# Binding-Site Replacements in a Nanobody Against a HEPN Domain-Containing Protein

The target is a HEPN domain-containing protein from the unclassified candidate division NC10; the sequence shown may be one domain of it.

Target sequence: MKDSPGEARRWFDEAGSDLAFARIGHREGFHSKVCFLCQQAAEKALKALAYGDGERYVTGHSLQDLVDRLVSRHPSLESLRDLCRLLDQYYVPTRYPNALPGGVPHRSYTEGQAREAISGCEQVMLAVRDELRRMHIAVE

Starting nanobody, numbered sequentially along the chain shown: DVQLQASGGGSVQAGGSLRLSCVASQNLSEDYSLGWYRQVPGSQRERVALIYKDNTLYAGSVEGRFTISRDNAKNSIYLQMNNLKPEDSAVYYCRARGETEYWGQGTQVTVSS

In silico complex, binder last:
């Protein structure tokens, strides 16, 4: 028997850690990295919910694809689609060395975009937290 | 009060390496973010690298070449700088920030072509 609640808690805790770090990075002016971290945190939160549903080997990086997988069991996620579309614009493949195609980080994203990304990630995490708690999976 | 002492600067040819150290006078809790900043005369200090708990961030211009690390047993943070370029020449400052912030005095890094 796999531990679906334990796996969900682990992924959600990791998402919370990423968001906390994003807030520090925003305070310190790493705005393009903050946007990337917020996409990563939201991805982990949505994966936490999928693991909470009992899914195995949840993969992929698209928040919109993850929402598509989850909305039939979690209809409240439908309202997050625009936020997830926005945050998906910040996804960066981790295997590309040194330079990112077309989006050199220092000029790509502003302080305001980082603030919006944090707000969007917070909304995704609140929605996931509410769903996990409704499923009797204790998370903070 | 916490005192930060930075060292390890010097002169090196392009392509070379240097390791900067910053020693805190007392233990810094994990709640502090620690980092390296640099400044060329006449310019604003710019962020170089940040470490908070197990997470690191780098300015794009140094990513892949510089590594920040922390040794809690020695109350120290480090900046390993590899493949140095003339544009890395600056005074480097360490910083600790929690409820308050502390800065070390700078250490000069000069990279010649």
């Amino acid at each position: 028997m796999k531990d679906s609640p334990g796996e969900a808690r682990r992924w959600f805790d990791e998402a919370g850690s990423d968001l906390a770090f994003a807030r520090i990075g925003h305070r310190e002016g790493f705005h393009s990295k903050v946007c990337f971290l917020c996409q990563q945190a939201a991805e982990k939160a949505l994966k936490a919910l999928a693991y909470g549903d009992g899914e195995r080997y949840v993969t992929g990086h698209s928040l919109q694809d993850l929402v598509d997988r989850l909305v039939s069991r979690h209809p409240s996620l439908e309202s997050l689609r625009d936020l997830c579309r926005l945050l998906d614009q910040y996804y960066v493949p981790t295997r590309y060395p040194n330079a990112l195609p077309g989006g050199v980080p220092h000029r790509s994203y502003t302080e305001g975009q980082a603030r919006e990304a944090i707000s969007g990630c917070e909304q995704v995490m609140l929605a996931v937290r509410d769903e996990l708690r409704r499923m009797h999976i204790a998370v903070e | 009060d916490v005192q930060l002492q930075a060292s390890g600067g010097g002169s090196v040819q392009a392509g070379g390496s240097l390791r900067l150290s910053c020693v805190a006078s007392q233990n810094l809790s994990e709640d502090y973010s620690l980092g390296w900043y640099r400044q060329v005369p006449g310019s604003q200090r710019e962020r170089v690298a940040l470490i908070y708990k197990d997470n690191t961030l780098y300015a794009g211009s140094v990513e892949g070449r510089f590594t920040i690390s922390r040794d809690n047993a020695k109350n120290s943070i480090y900046l390993q700088m590899n493949n140095l370029k003339p544009e890395d020449s600056a005074v480097y400052y360490c910083r600790a920030r929690g409820e308050t912030e502390y800065w070390g005095q700078g250490t000069q890094v000069t990279v010649s072509s």

Structures and binding effects in this document are inferred by computation; none has been observed in an experiment.

## p.Leu50Val with p.Arg97Asp

The p.Leu50Val, p.Arg97Asp variant is predicted to bind the target much worse than the template, here the starting nanobody. In the template, the binder's Leu50, in CDR2, rests against target Glu28, on a helix, and target Phe30, in the adjoining loop. The binder's Arg97, in CDR3, forms a salt bridge with target Glu28, although it also lies close to target Arg27, which carries the same charge. With both replacements in place, the model gives no reliable placement for either new side chain. A likely contributor is charge: Asp97 is negative, like target Glu28, so the salt bridge cannot form. Valine is also smaller than leucine, and the pair does not show how the loss divides between the two positions. The template stays as it is.

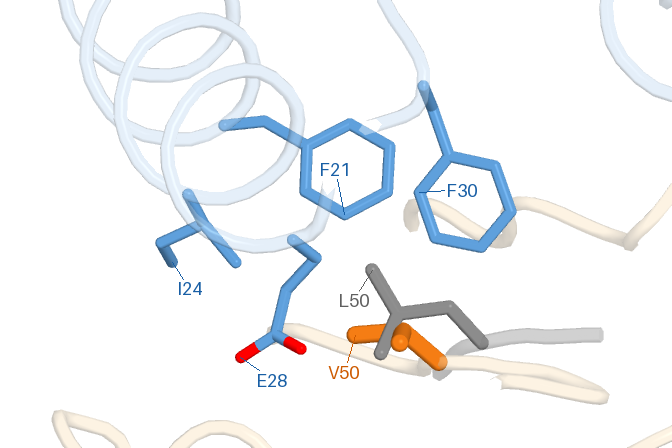
Close-up of p.Leu50Val, with the old side chain in gray, the new one in orange and target residues Phe21, Ile24, Glu28 and Phe30 in blue. The close-ups each come from a single predicted structure, whose polar contacts are dashed; the text follows the consensus of the predictions, so the two can differ.

## p.Leu57Asn

If p.Leu57Asn goes ahead, the template is expected to remain the better binder of the target. The binder's Leu57 sits in CDR2 and makes broad contact with the target, touching Phe21, Lys33 and Leu37 on its helices and Phe30 in its loop. The predicted complex is too uncertain to say where Asn57 settles, so its contacts cannot be compared one by one. The probable reason is polarity: asparagine has a similar size to leucine but offers a polar amide where the target presents largely hydrophobic side chains. The replacement is not carried forward.

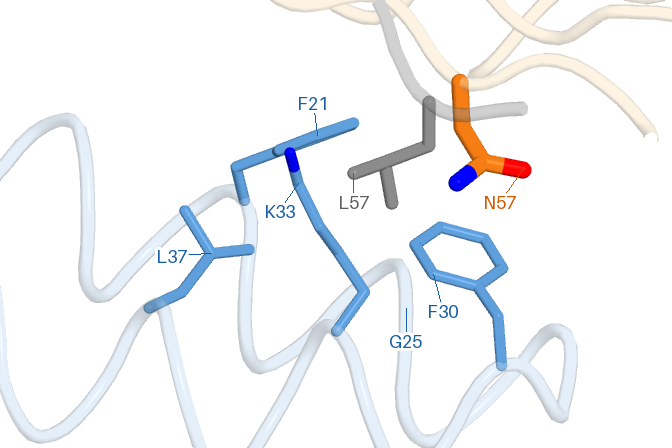
Close-up of p.Leu57Asn, showing target residues Phe21, Gly25, Phe30, Lys33 and Leu37.

## p.Ser33Leu with p.Leu57Phe

Introducing p.Ser33Leu and p.Leu57Phe together is predicted to lower binding to the target by a wide margin. The binder's Ser33, in CDR1, hydrogen-bonds to target Arg27 in the template, while Leu57 keeps the hydrophobic contacts described above. Neither Leu33 nor Phe57 has a dependable modelled position. Leucine's side chain cannot hydrogen-bond, so the link to target Arg27 is presumably lost. Phe57 stays hydrophobic but is bulkier and aromatic, and this candidate cannot show whether that change helps or harms. The template again passes on unchanged.

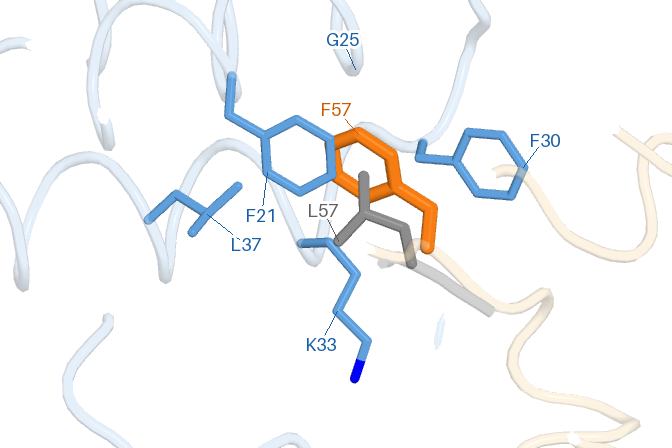
Close-up of p.Leu57Phe, showing target residues Phe21, Gly25, Phe30, Lys33 and Leu37.

## p.Leu57Thr

Judged against the template, p.Leu57Thr is predicted to confer no real change in binding to the target. At this CDR2 position, Thr57 still touches target Phe21, Phe30 and Lys33, giving up only the contact with target Leu37. Nearby, the binder's framework residue Glu63 loses its salt bridge with target Lys33 and instead lies against target Leu100. Threonine is smaller than leucine but keeps a methyl group, which may be enough to preserve most of the contact; asparagine, predicted to be worse here, has none. The template keeps Leu57.

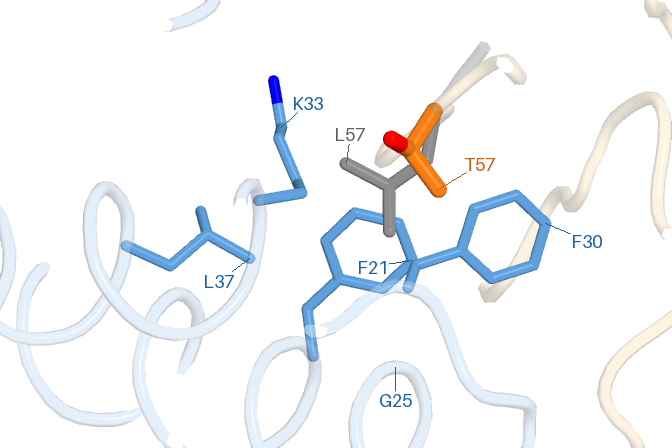
Close-up of p.Leu57Thr, showing target residues Phe21, Gly25, Phe30, Lys33 and Leu37.

## p.Asn55Trp

The p.Asn55Trp variant is predicted to bind the target worse than the template. The binder's Asn55, in CDR2, makes a single contact, with target Phe21. Trp55 keeps it and adds target Ser17, one helical turn away. In exchange, the binder's Leu57 no longer reaches target Leu37. Gaining an aromatic surface at position 55 therefore brings more local contact without a predicted benefit. The bulk of tryptophan may disturb its CDR2 neighbors, but the lost Leu57 contact is modest, and the contacts do not fully explain the result. Asn55 is retained.

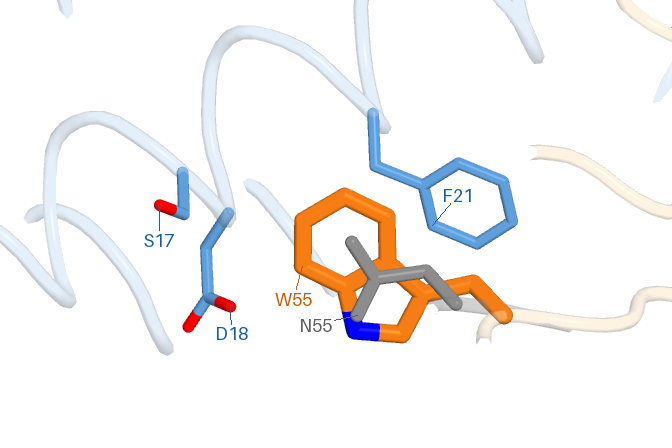
Close-up of p.Asn55Trp, showing target residues Ser17, Asp18 and Phe21.

## p.Leu50Tyr with p.Asn55Leu

If p.Leu50Tyr and p.Asn55Leu go ahead, the template is expected to be much the better binder of the target. Both residues lie in CDR2: the binder's Leu50 against target Glu28 and Phe30, and its Asn55 against target Phe21. The model does not place Tyr50 or Leu55 with any confidence, so no replacement contacts can be described. Tyrosine is larger than leucine and brings a polar hydroxyl, which may suit the space around position 50 poorly. Because Asn55 changes at the same time, from polar to hydrophobic, the damage cannot be assigned to one position. Neither replacement enters the template.

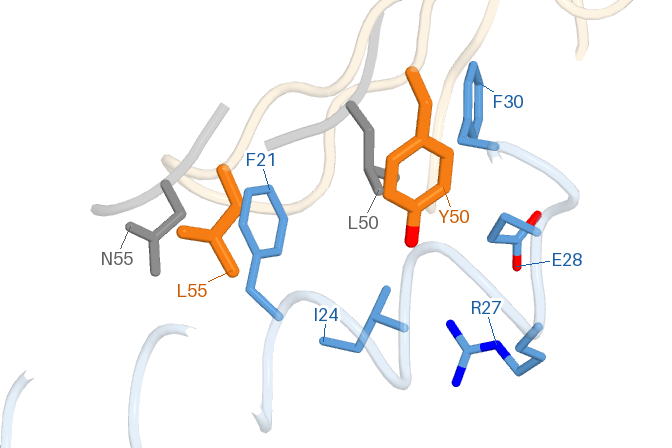
Close-up of p.Leu50Tyr and p.Asn55Leu, showing target residues Phe21, Ile24, Arg27, Glu28 and Phe30.

## p.Asn55Tyr with p.Leu57Pro

Introducing p.Asn55Tyr and p.Leu57Pro is predicted to lower binding to the target. Tyr55 keeps the contact with target Phe21 and adds target Phe30, but Pro57 retains only target Phe30 out of the four residues that Leu57 touches. The binder also shifts on the target. Its framework residue Tyr37 loses a hydrogen bond to target Glu28, while its Arg47, also in the framework, exchanges contacts with target Gly29 for a salt bridge with target Glu28 and a hydrogen bond to that residue's backbone. The binder's Gly98 gains a hydrogen bond from its own backbone to target Arg27. Proline's small, rigid side chain probably covers less of the hydrophobic patch than leucine does, though the paired change leaves the cause open. The template is unchanged.

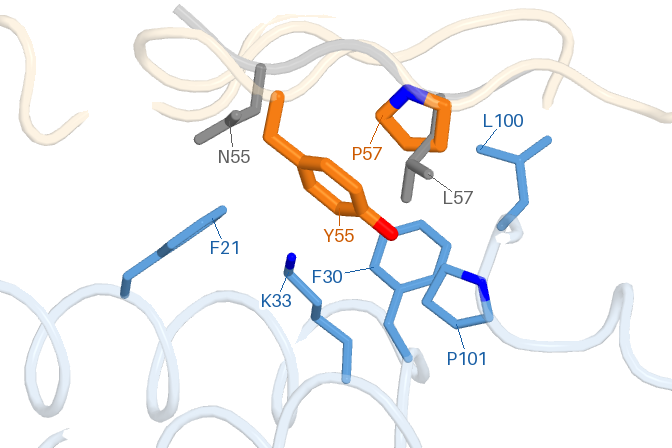
Close-up of p.Leu57Pro and p.Asn55Tyr, with the old binder laid onto the new pose and target residues Phe21, Phe30, Lys33, Leu100 and Pro101 shown.

## p.Tyr52Thr

Judged against the template, p.Tyr52Thr is predicted to confer much weaker binding to the target. The binder's Tyr52, in CDR2, lies against target Phe21 and Ile24, two hydrophobic residues on the same helix. No trustworthy position emerges for Thr52. The most likely explanation is the loss of the aromatic ring, since threonine is far smaller and can cover much less of that hydrophobic surface. Tyr52 remains in the template.

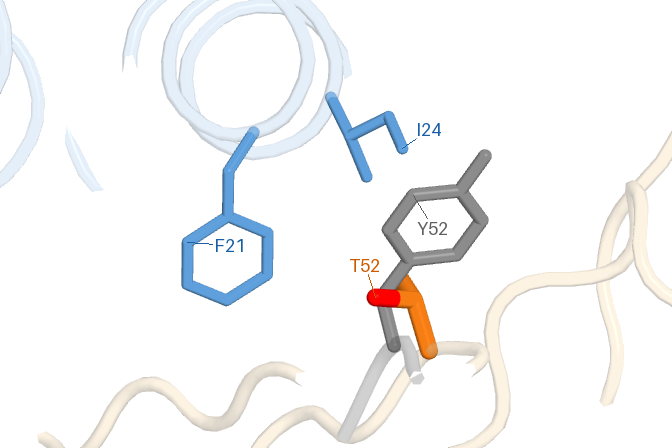
Close-up of p.Tyr52Thr, showing target residues Phe21 and Ile24.

## p.Tyr52Trp

The p.Tyr52Trp variant is predicted to bind the target better than the template. Trp52 keeps the contacts with target Phe21 and Ile24 and adds target Ala20, next to Phe21 on the helix. No other contact change accompanies it. Tryptophan's larger aromatic surface plausibly covers more of this hydrophobic stretch, and the replacement stands alone, so the predicted gain belongs to position 52. Trp52 is carried forward, and the template now contains it.

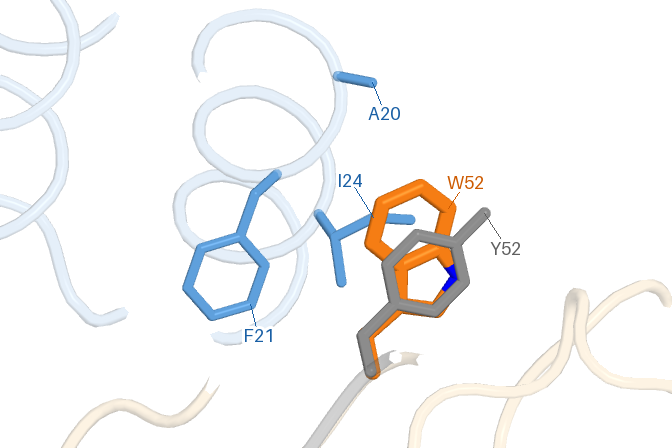
Close-up of p.Tyr52Trp, showing target residues Ala20, Phe21 and Ile24.

## p.Asn55Ser

If p.Asn55Ser goes ahead, the template is expected to be matched as a binder of the target. In CDR2, beside the new Trp52, Ser55 makes the same contact with target Phe21 that Asn55 makes. Serine and asparagine are both small, uncharged and polar, which probably explains why one can stand in for the other. The template keeps Asn55.

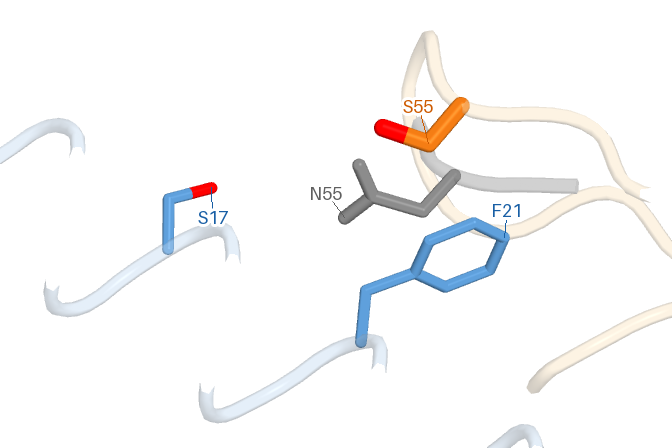
Close-up of p.Asn55Ser, showing target residues Ser17 and Phe21.

## p.Ser33Thr with p.Arg97Gln

Introducing p.Ser33Thr and p.Arg97Gln is predicted to lower binding to the target. In the current template, the binder's Ser33 hydrogen-bonds to target Arg27. Its Arg97 forms a salt bridge with target Glu28, lies against target Arg27 and hydrogen-bonds to that residue through its own backbone. After the change, Thr33 rests on target Ile24 instead, Gln97 has only marginal contact with target Arg27, and the binder's Leu57 loses target Leu37. Glutamine is uncharged, so it cannot replace the salt bridge, a plausible part of the loss. The two replacements are not separated, and neither is kept.

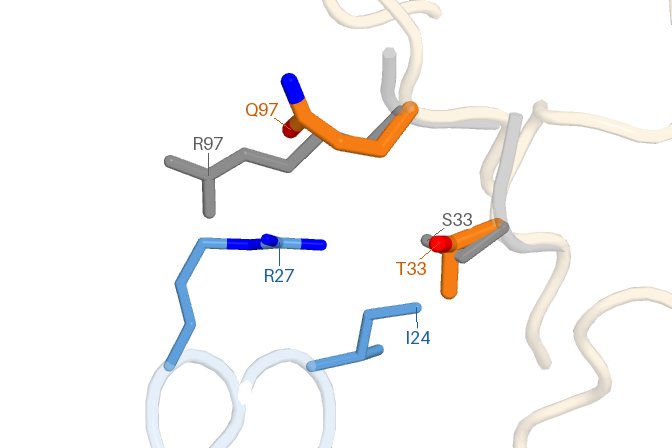
Close-up of p.Arg97Gln and p.Ser33Thr, with the old binder laid onto the new pose and target residues Ile24 and Arg27 shown.

## p.Thr56Trp

Judged against the template, p.Thr56Trp is predicted to confer no real change in binding to the target. The binder's Thr56, in CDR2, lies at the margin of the interface with only a faint contact to target Phe21, and Trp56 does no more. The binder's Leu50 does gain a contact with target Phe21, but without a predicted benefit. A large aromatic side chain seems to add little where it finds no substantial surface to cover. Thr56 stays.

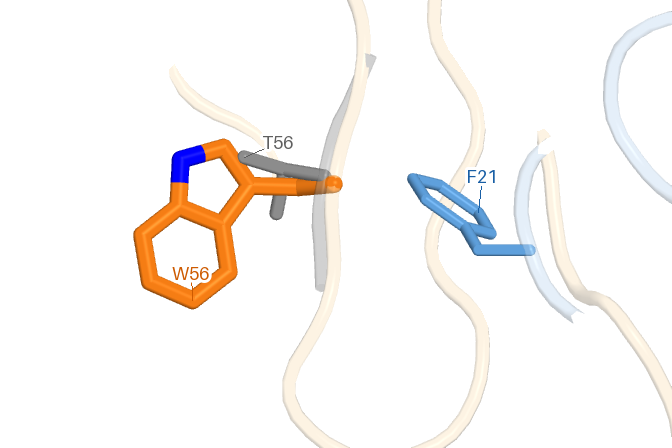
Close-up of p.Thr56Trp, with the old binder laid onto the new pose and target residue Phe21 shown.

## p.Ser33Tyr with p.Asp54Gly

The p.Ser33Tyr, p.Asp54Gly variant is predicted to bind the target better than the template. In CDR1, Tyr33 gives up the hydrogen bond that Ser33 makes to target Arg27. It lies instead against target Ile24 and Glu28 and hydrogen-bonds to Glu28. Position 54, in CDR2, has no steady target contact before or after. The binder's Leu50 gains target Phe21, while its Arg97 loses both its salt bridge with target Glu28 and its packing against target Arg27. Tyrosine can combine aromatic contact with a hydrogen bond, which may outweigh those losses. The contacts point to position 33, but Gly54 arrives with it and its share is unknown. Both replacements are carried forward alongside Trp52.

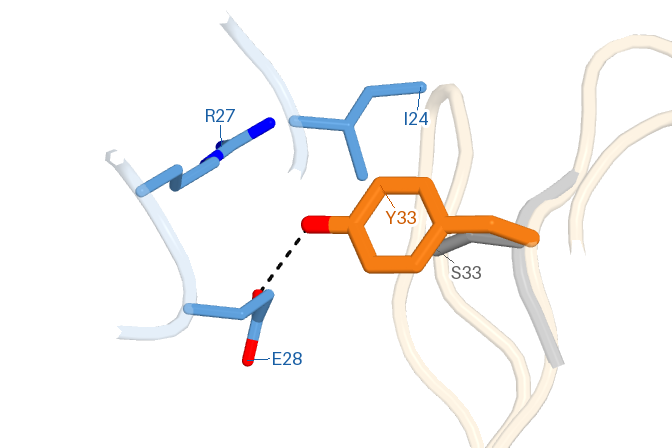
Close-up of p.Ser33Tyr, with the old binder laid onto the new pose and target residues Ile24, Arg27 and Glu28 shown.

## p.Thr100Gly

If p.Thr100Gly goes ahead, the template is expected to be matched as a binder of the target. The binder's Thr100 is in CDR3 but has no steady contact with the target, and Gly100 has none either. Removing a side chain that does not meet the target would be expected to matter little, as long as the loop keeps its shape. Thr100 is retained.

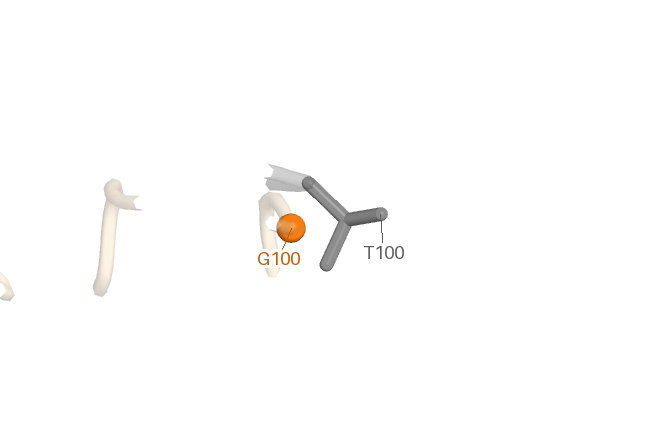
Close-up of p.Thr100Gly, where no target residue is close enough to be drawn.

## p.Tyr33Leu with p.Tyr58Asp

Introducing p.Tyr33Leu and p.Tyr58Asp is predicted to lower binding to the target severely. Leu33 still touches target Ile24 and Glu28 but loses the hydrogen bond to Glu28, which a leucine side chain cannot make. In CDR2, the binder's Tyr58 only grazes target Phe30, whereas Asp58 forms a salt bridge with target Lys33. The binder's Arg47 also gains a hydrogen bond to the backbone of target Glu28, and its Leu50 loses target Phe21. The new polar links do not rescue the design, and the contacts alone do not account for so large a drop or divide it between the two positions. The template keeps both tyrosines.

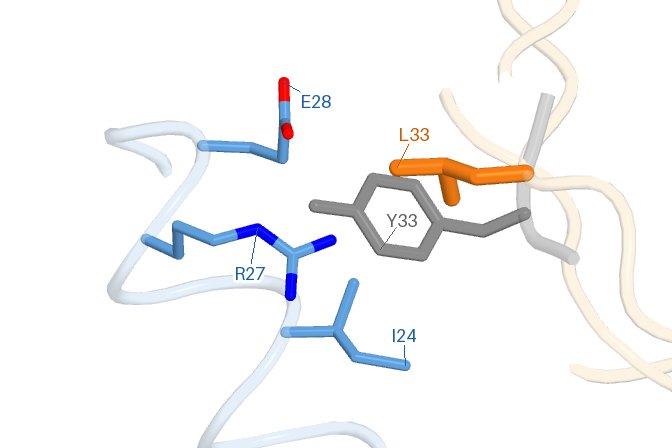
Close-up of p.Tyr33Leu, showing target residues Ile24, Arg27 and Glu28.

## p.Tyr33Gln

Judged against the template, p.Tyr33Gln is predicted to confer weaker binding to the target. Gln33 keeps the contact with target Ile24 but moves its hydrogen bond from target Glu28 to target Arg27. The binder's Arg97 recovers its salt bridge with target Glu28 and its packing against target Arg27, yet the design is still predicted to be worse. Glutamine can hydrogen-bond but has no aromatic ring, which is probably what it lacks here. This single replacement supports Tyr33 itself, with Gly54 present in both designs. Tyr33 stays.

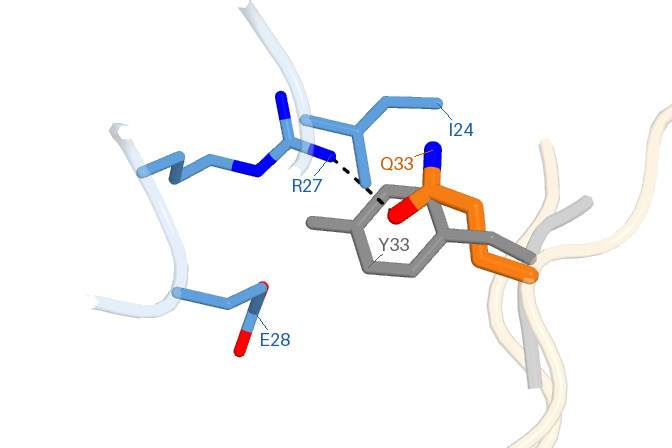
Close-up of p.Tyr33Gln, showing target residues Ile24, Arg27 and Glu28.

## p.Trp52Tyr

The p.Trp52Tyr variant is predicted to bind the target worse than the template. This replacement restores the original CDR2 residue in the improved background. Tyr52 keeps target Phe21 and Ile24 but loses target Ala20, the same contact that tryptophan adds earlier. The smaller aromatic surface is the likely reason, and the preference for tryptophan holds with Tyr33 and Gly54 in place. Trp52 is retained.

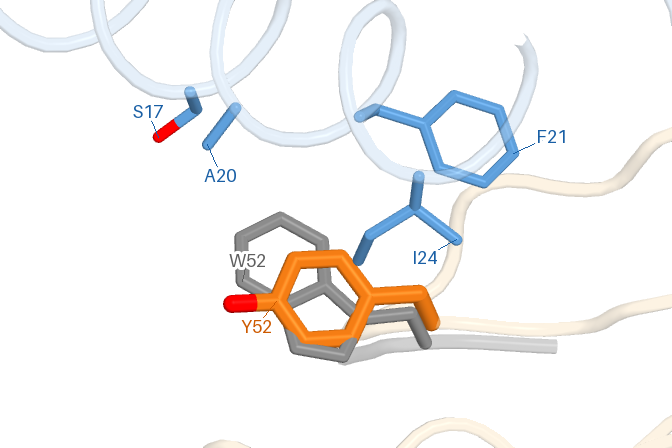
Close-up of p.Trp52Tyr, showing target residues Ser17, Ala20, Phe21 and Ile24.

## The Best Design

The overall best design carries p.Ser33Tyr, p.Tyr52Trp and p.Asp54Gly, and is predicted to bind the target far better than the starting nanobody.

Final nanobody sequence: DVQLQASGGGSVQAGGSLRLSCVASQNLSEDYYLGWYRQVPGSQRERVALIWKGNTLYAGSVEGRFTISRDNAKNSIYLQMNNLKPEDSAVYYCRARGETEYWGQGTQVTVSS

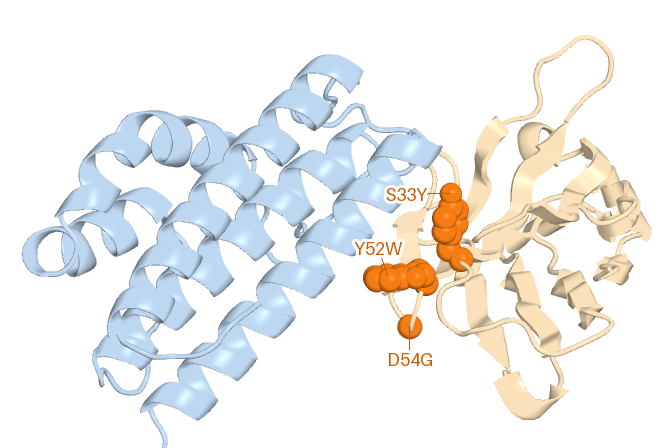
The whole final complex, with the target in pale blue, the binder in pale orange and the side chains that differ from the start as orange spheres.

## What This Target Wants from a Binder

The predictions favor a binder that covers the hydrophobic helix surface around target Ala20, Phe21 and Ile24, reaches the neighboring loop at Phe30, and meets the charged residues beside it with suitable polar groups.

Position 52 gives the clearest lesson. A large aromatic side chain is favored: tryptophan is predicted to beat tyrosine in two backgrounds, and threonine is much worse. At position 33, tyrosine is favored for combining contact with target Ile24 and a hydrogen bond to target Glu28. Glutamine is predicted to be worse on its own; leucine and threonine appear only in weaker pairs. The contribution of Gly54 remains untested by itself.

Position 57 favors a side chain that keeps contact with target Phe21, Phe30 and Lys33. Leucine and threonine are predicted to be equivalent, while asparagine is worse; phenylalanine and proline fail only in pairs, so the case against them is less certain. Position 55 favors a small polar residue, asparagine or serine, over tryptophan. Leucine at position 50 is best left alone, although valine and tyrosine there are tested only alongside other changes.

Charge also deserves care. Target Glu28 meets the binder's Arg95 in a salt bridge in the final model, and its Tyr33 and Tyr37 through hydrogen bonds. Aspartate or glutamine at position 97 accompanies weaker predicted binding, but always with a second change, and the best design does without the Arg97 salt bridge. Positions 56 and 100 offer little predicted return. More contacts do not by themselves mean a better binder: the predictions favor side chains that suit the surface without costing their neighbors.